Scientist: What is the target?

Colleague: Hcp from Comamonadaceae, the protein that forms the tube of the type VI secretion system. The site combines a sheet, including one strand's exposed edge, with neighbouring helices.

Scientist: Here is the target sequence: MSLYSIDNLLQLTRLAHTNQMGADLVMAMENSGTPVTGDNVRRYPDGKPRLDMVGMSWGLASATIGGAAQGPRSYAPLTVVRQADSASAILTQLTNNRAANLRATISKYLAGGDASVTADTLPMFELKIDEAQITAQYFITAPGDVMLYEILVFSYRKIEIKTAPQQGTGSRGATRECQIIVASMS

And this is the starting design, a 63-residue minibinder: GVIVMFTFGPKSDEEAVEQLREIYNSMRKHMDLMSALFVLAFVAYEYFPTDEEIKKALEEVQQ

Co-folded model of the target and the binder:
Amino acid sequence: MSLYSIDNLLQLTRLAHTNQMGADLVMAMENSGTPVTGDNVRRYPDGKPRLDMVGMSWGLASATIGGAAQGPRSYAPLTVVRQADSASAILTQLTNNRAANLRATISKYLAGGDASVTADTLPMFELKIDEAQITAQYFITAPGDVMLYEILVFSYRKIEIKTAPQQGTGSRGATRECQIIVASMS
Amino acid sequence: GVIVMFTFGPKSDEEAVEQLREIYNSMRKHMDLMSALFVLAFVAYEYFPTDEEIKKALEEVQQ
Repeated sequence: MSLYSIDNLLQLTRLAHTNQMGADLVMAMENSGTPVTGDNVRRYPDGKPRLDMVGMSWGLASATIGGAAQGPRSYAPLTVVRQADSASAILTQLTNNRAANLRATISKYLAGGDASVTADTLPMFELKIDEAQITAQYFITAPGDVMLYEILVFSYRKIEIKTAPQQGTGSRGATRECQIIVASMS
Repeated sequence: GVIVMFTFGPKSDEEAVEQLREIYNSMRKHMDLMSALFVLAFVAYEYFPTDEEIKKALEEVQQ
């Protein structure tokens, strides 16, 4: 088994968990065009509601042979960590009903853009999945804590990554993007 | 599928590791290894006060 150093994983997770700039990771989710709303009341430049998130995990890899990527590509499901809120029951309904035309757009904004989001505040990173389905939903509570974690696992047929450079004045440079269509198998 | 919530109240470090192992094993049915470890690291902060204890627990869970 090829493992990352657990020390490195914990350092990254600590930054995400304790942090700091965490209010700036959000997800706009739609079921066949109908937005899913939760407890996040912040306004965003596109007028679409967002769900708060704690973290996300996604990856794309190919096995290497002799230093070359020669094995088949592996596209991870998208895993989202969030605190349960008023959207959670709708997400359960979508999972239970096997809704299969979900769209989720995850946006990372610069720190300080939450309550003061303006037309000039654009995300530095976006990840969008289309024709998506929630394949698993977990609710996890910790000992003696009021926090209720919600874990969502998505399959998808399409994924798009957009990034833009951050500039010192808060403006954005040109957007760079990649779109991937995963095989049409279930 | 929707997964049943776990109720947590470990009486010992060993029980805490076993609760984390149950969560990890369930999630691995639906997500890749790195995603499962990523989620488990968030949850482990609720069980142990120090990074060293969390690291040890995560290593034990993977065995």

How does it sit?

Colleague: Its N-terminal strand pairs with the target strand running from T135 to T141. Its first two helices cover the sheet, and the second and third meet the target's N-terminal helix. All structures and outcomes here come from a structural model, so they are plausible but unconfirmed by measurement.

Scientist: Each candidate is compared with the template, the best design so far, and mutations are always in the binder. What about V43I, where the second helix's valine touches target I140?

Colleague: Predicted affinity rises, and this becomes the template. Isoleucine keeps that contact, and its extra carbon probably fills the hydrophobic space better. Binder V2 also picks up target F139.

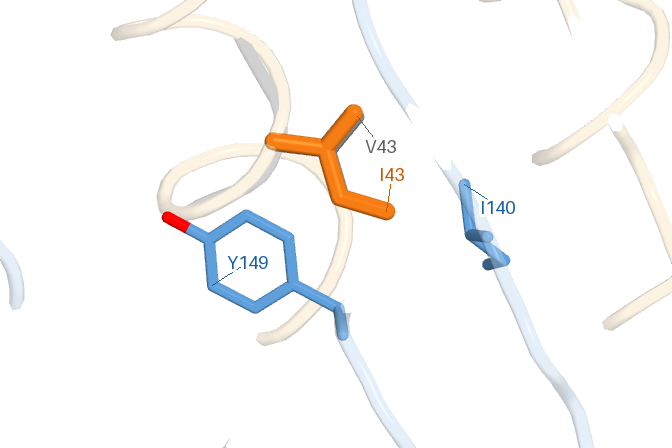
V43I beside target I140 and Y149, with the old side chain gray, the new one orange and target residues blue. Only one of the repeated predictions is pictured each time, with dashes for its possible hydrogen bonds; the description keeps to bonds found in a majority of the models.

Scientist: And M5E? This strand methionine rests against target Y138, while its backbone hydrogen-bonds to target F139 and T141.

Colleague: Computed binding goes down sharply, and the model cannot place the binder reliably. The likely cause is the cost of putting a charge against a hydrophobic patch.

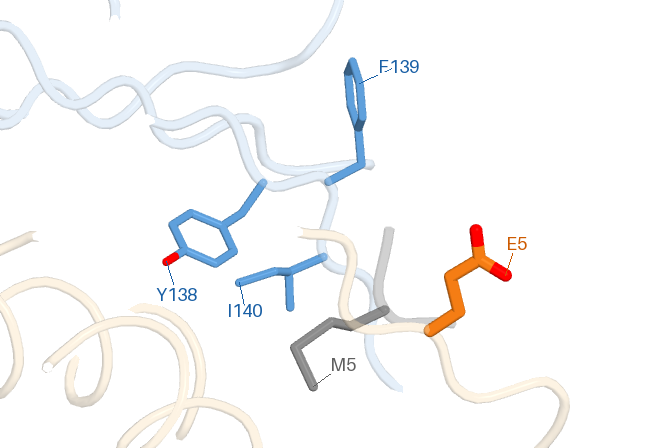
M5E with target Y138, F139 and I140.

Scientist: What does M5L do to those same contacts?

Colleague: Predicted affinity is about level, so the template stays. Leucine keeps them and adds target I140, though binder S26 loses a hydrogen bond to target Y138. Another nonpolar side chain can apparently stand in.

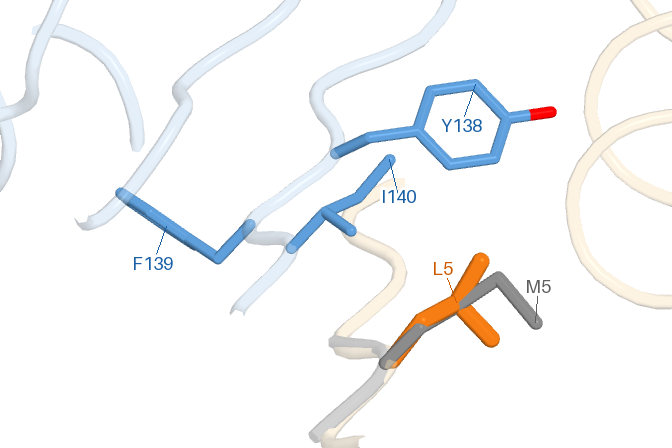
M5L with target Y138, F139 and I140.

Scientist: Suppose M5E comes with M34L, in the second helix, where methionine touches target M1?

Colleague: The candidate badly underperforms in silico. L34 moves to target Y4, E5 only grazes target F139, and binder G1 loses its backbone bonds to target T135 and Q137. The strand seems to peel away. M5E is damaging enough alone to explain this, so we learn little about M34L.

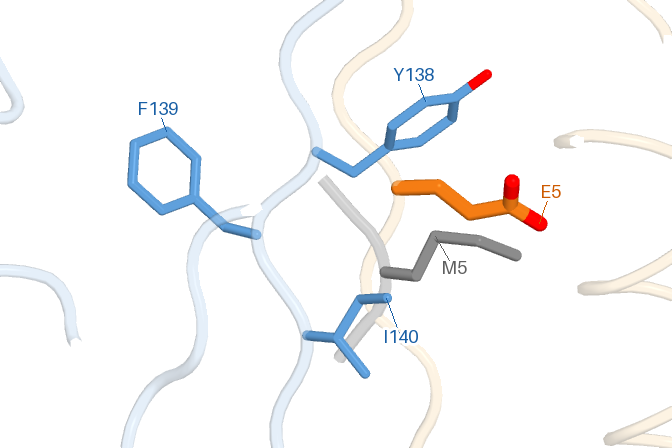
M5E with target Y138, F139 and I140.

Scientist: F42 in the second helix spans target T13, A16, H17, V54 and V81. What happens with F42V?

Colleague: Computed binding hardly moves. Valine touches target T13 and Y149, with a backbone hydrogen bond to target H17, while binder F38 takes up target A16. That adjustment may compensate; despite its many contacts, the ring looks dispensable.

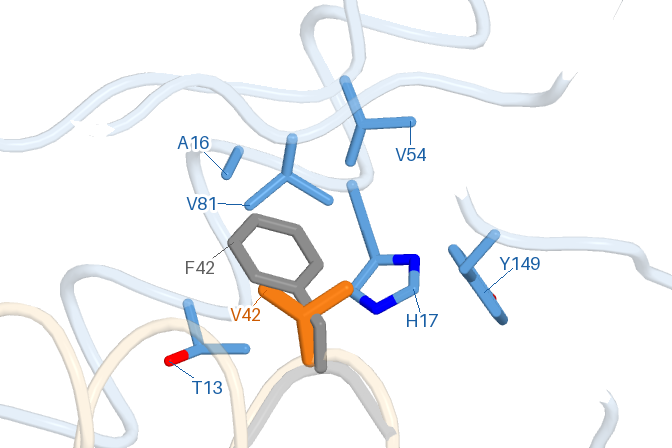
F42V with target T13, A16, H17, V54, V81 and Y149.

Scientist: How about D51I with E59D, in the third helix? D51 forms a salt bridge with target R14, and E59 lies against target I6.

Colleague: The pair performs much like the template in silico. I51 lies against target L10 and R14, and D59 nearly loses target I6. Nonpolar contact may make up for the salt bridge.

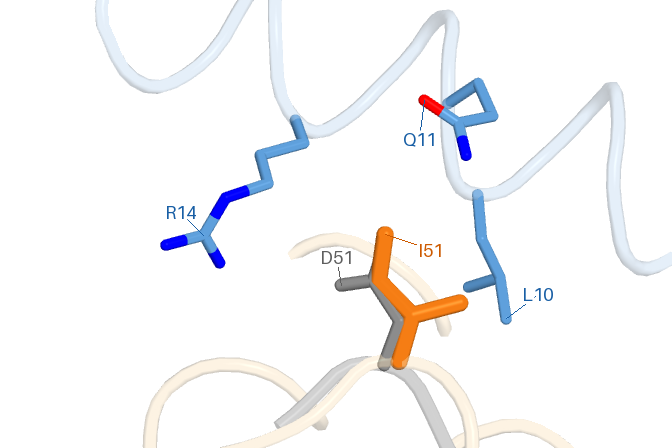
D51I with target L10, Q11 and R14.

Scientist: What of F6A with S35I? The strand's F6 touches target T141, and S35 in the second helix hydrogen-bonds to target S57 and touches target T79.

Colleague: Predicted affinity falls steeply, and no dependable complex emerges. Removing the ring could loosen the strand, while isoleucine cannot make serine's hydrogen bond and may crowd the sheet. Either could be responsible.

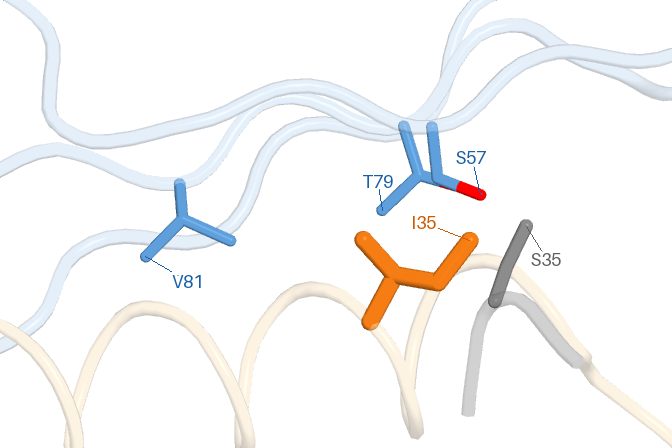
S35I with target S57, T79 and V81, the variant overlaid on the earlier design's pose.

Scientist: And T7Q, where the strand's threonine hydrogen-bonds with target T141?

Colleague: There is no real change in computed binding. Glutamine only brushes target T141 and A142, suggesting those hydrogen bonds contribute little overall.

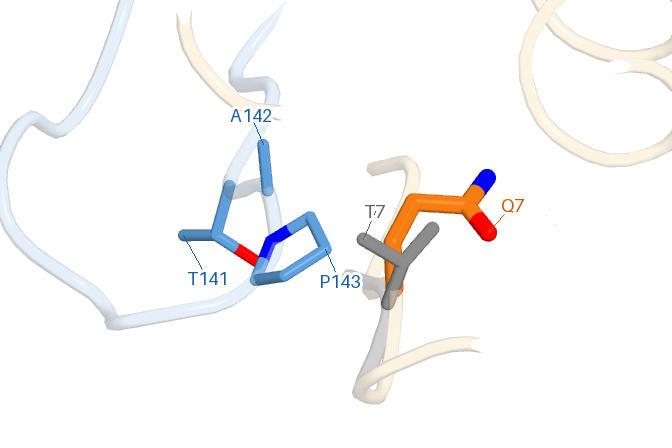
T7Q with target T141, A142 and P143.

Scientist: Take Y45R with K55R. Y45, in the second helix, touches target T13 and R14 and hydrogen-bonds to target L10's backbone. K55, in the third, touches target I6 and forms a salt bridge with target D7.

Colleague: This outperforms the template in silico and replaces it, carrying V43I along. R45 keeps tyrosine's contacts, adds a hydrogen bond to target T13 and reaches target H17. R55 keeps the salt bridge and the contact with I6. Arginine's reach and hydrogen-bond donors may outweigh the like charge of target R14 near R45, but neither mutation can be credited separately.

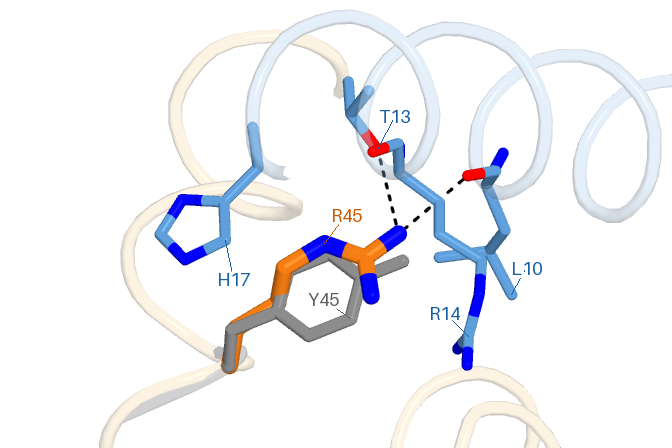
Y45R with target L10, T13, R14 and H17.

Scientist: What about T7F with F42K? T7 bonds to target T141, and F42 now touches target T13, A16, V54 and V81.

Colleague: Predicted affinity holds roughly steady. F7 keeps a backbone bond to target T141 and gains target I140, while K42 retains only target V54. Both positions seem tolerant, although a gain could be masking a loss.

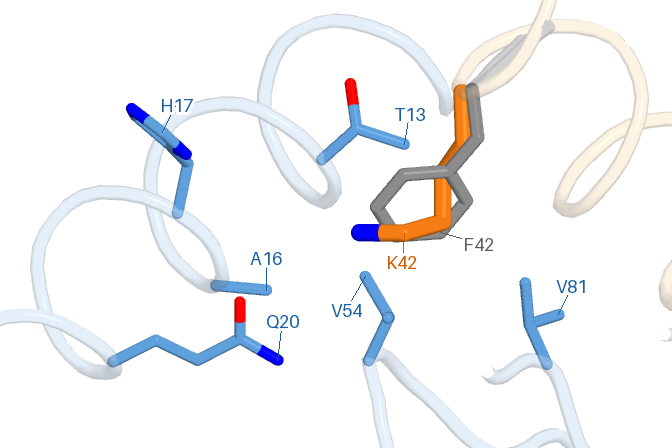
F42K with target T13, A16, H17, Q20, V54 and V81.

Scientist: And M5I with A41F? M5 still sits against target Y138, pairing with the target strand, and A41 in the second helix touches target T13.

Colleague: Computed binding goes down. I5 makes the contacts leucine did, and F41 reaches target L10, T13 and R14, but binder R45 loses its bond to target L10's backbone. The ring may wedge the helices apart, though isoleucine's branching could also matter.

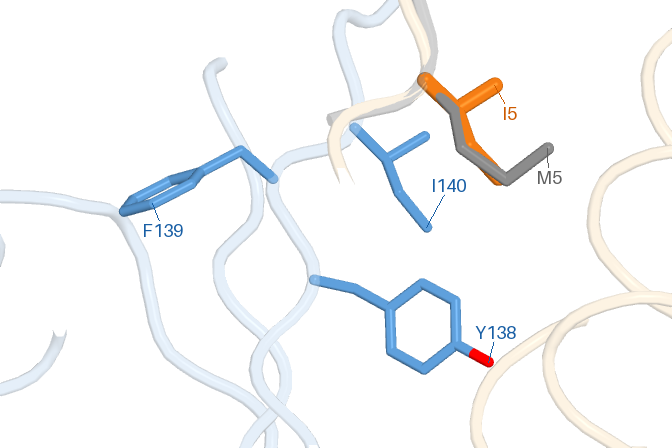
M5I with target Y138, F139 and I140.

Scientist: How do L37F and F38N fare, in the second helix? L37 skims target L9, while F38 nestles among target L9, T13, G55, M56, S57 and V81.

Colleague: They underperform in silico by a wide margin. F37 settles against target L9, but N38 offers only a hydrogen bond to target S57, and binder S35 and F42 also lose contacts. Emptying the space between the target's helix and sheet is the likelier cause, though the mutations aren't separated.

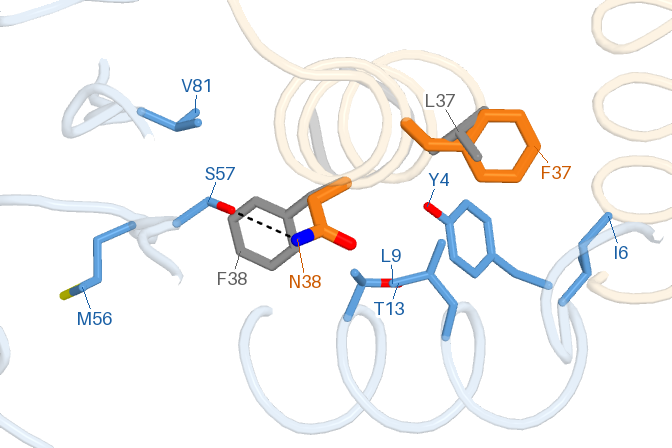
F38N and L37F with target Y4, I6, L9, T13, M56, S57 and V81.

Scientist: What about A41L with E59F? A41 touches target T13, and E59 is now only just in reach of target I6.

Colleague: Predicted affinity falls a long way. L41 adds target L9 and L10, and F59 finds target L3. However, binder R45 again loses its bond to target L10, binder T7 loses one to target T141, and binder R55 leaves target I6. Bulk at position 41 may be displacing the binder, but a second mutation again clouds that inference.

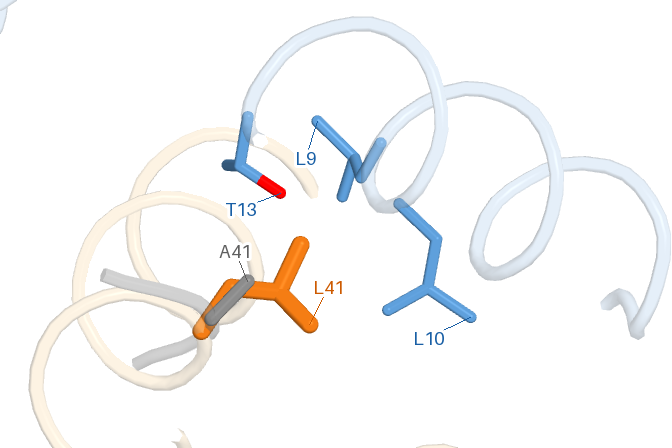
A41L with target L9, L10 and T13.

Scientist: And F8I with D51Q? F8, ending the strand, grazes target P143, and D51 has its salt bridge to target R14.

Colleague: Computed binding is essentially unchanged. I8 stays peripheral, and Q51 trades the salt bridge for contact with target L10. That charge pair again appears replaceable.

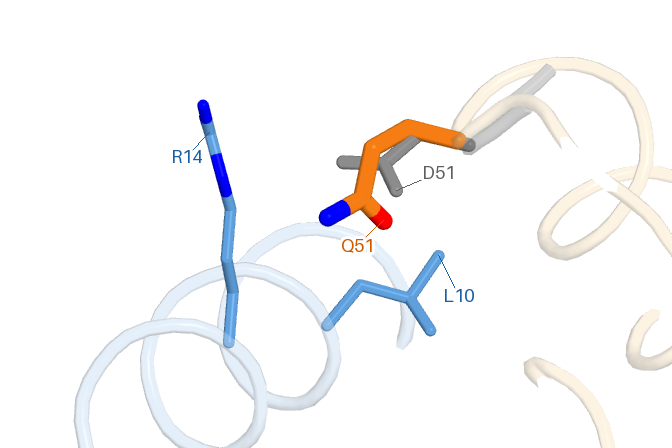
D51Q with target L10 and R14.

Scientist: Suppose V2P accompanies F42K? The strand's V2 touches target T92, T95, Q137 and F139, and F42 meets target T13, A16, V54 and V81.

Colleague: The candidate underperforms severely in silico, with no trustworthy placement. F42K is tolerated alongside T7F, so suspicion falls on proline, whose rigid ring and missing backbone NH suit a strand poorly.

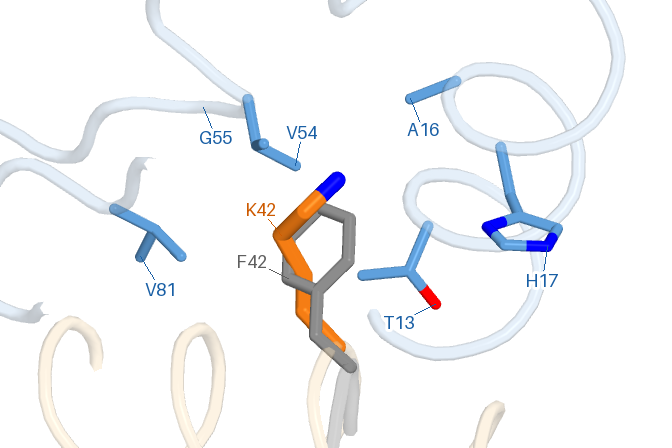
F42K with target T13, A16, H17, V54, G55 and V81.

Scientist: What of R45N with E46H, in the second helix? R45 hydrogen-bonds to target L10 and T13 and lies along target R14 and H17. E46 touches target A142 and hydrogen-bonds to target Y149, near the like charge of target D145.

Colleague: Computed binding goes down heavily. H46 keeps glutamate's contacts and adds a hydrogen bond to target D145, but N45 merely brushes target H17, and binder T7 loses a bond to target T141. Asparagine is probably too short to grip the target helix, though histidine may share responsibility.

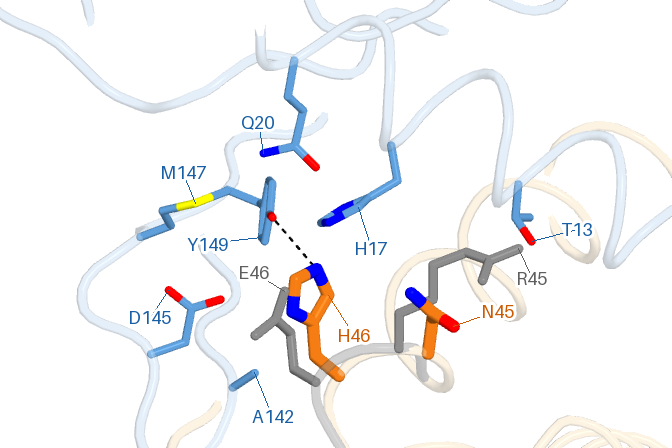
E46H and R45N with target T13, H17, Q20, A142, D145, M147 and Y149.

Scientist: And V2I with G9N? V2 touches target T92, T95, Q137 and F139, and G9, in the loop after the strand, skims target P143.

Colleague: Predicted affinity rises greatly, making this the template. N9 remains peripheral, but the strand slides by one residue. I2 touches target A136 and takes over binder G1's backbone bonds to target T135 and Q137. G1 now bonds to target T95, and binder I3 meets target T92 and T95. The new alignment probably fits better, though which mutation causes it is unresolved.

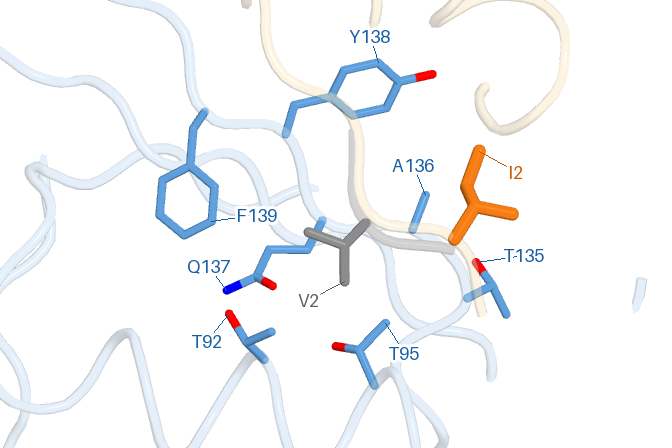
V2I with target T92, T95, T135, A136, Q137, Y138 and F139.

Scientist: Which design is best overall?

Colleague: That one, combining V2I, G9N, V43I, Y45R and K55R. It far outperforms the start in silico, with a confidently modelled interface.

Its sequence is: GIIVMFTFNPKSDEEAVEQLREIYNSMRKHMDLMSALFVLAFIAREYFPTDEEIRKALEEVQQ

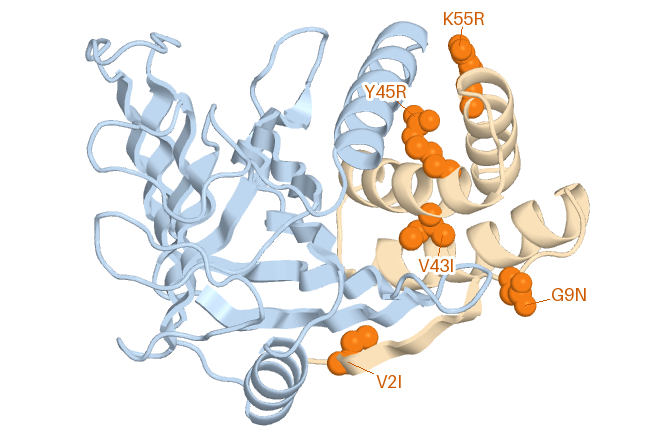
The final complex, with the target pale blue, the binder pale orange and side chains that differ from the start as orange spheres.

Scientist: So what does this target want from a binder?

Colleague: The predictions favor a nonpolar strand paired along target T135 to T141. In the best design, binder I2, V4, F6 and F8 supply backbone bonds, with V4 and F6 covering target Y138, and I3 and M5 against target F139.

In the second helix, they favor isoleucine at binder position 43 against target I140. Less certainly, because these mutations come in pairs, they favor a large hydrophobic residue at 38, a small one at 41 and a long hydrogen-bond donor at 45. The best design also keeps binder S35 bonded to target S57, and a positive charge at binder position 55 facing target D7. Binder positions 7, 42 and 51 look more forgiving.

They argue against glutamate at binder position 5, at least in the original strand alignment, and probably against proline at 2, short polar residues at 38 or 45, and bulk at 41, where extra contacts come with lost hydrogen bonds nearby.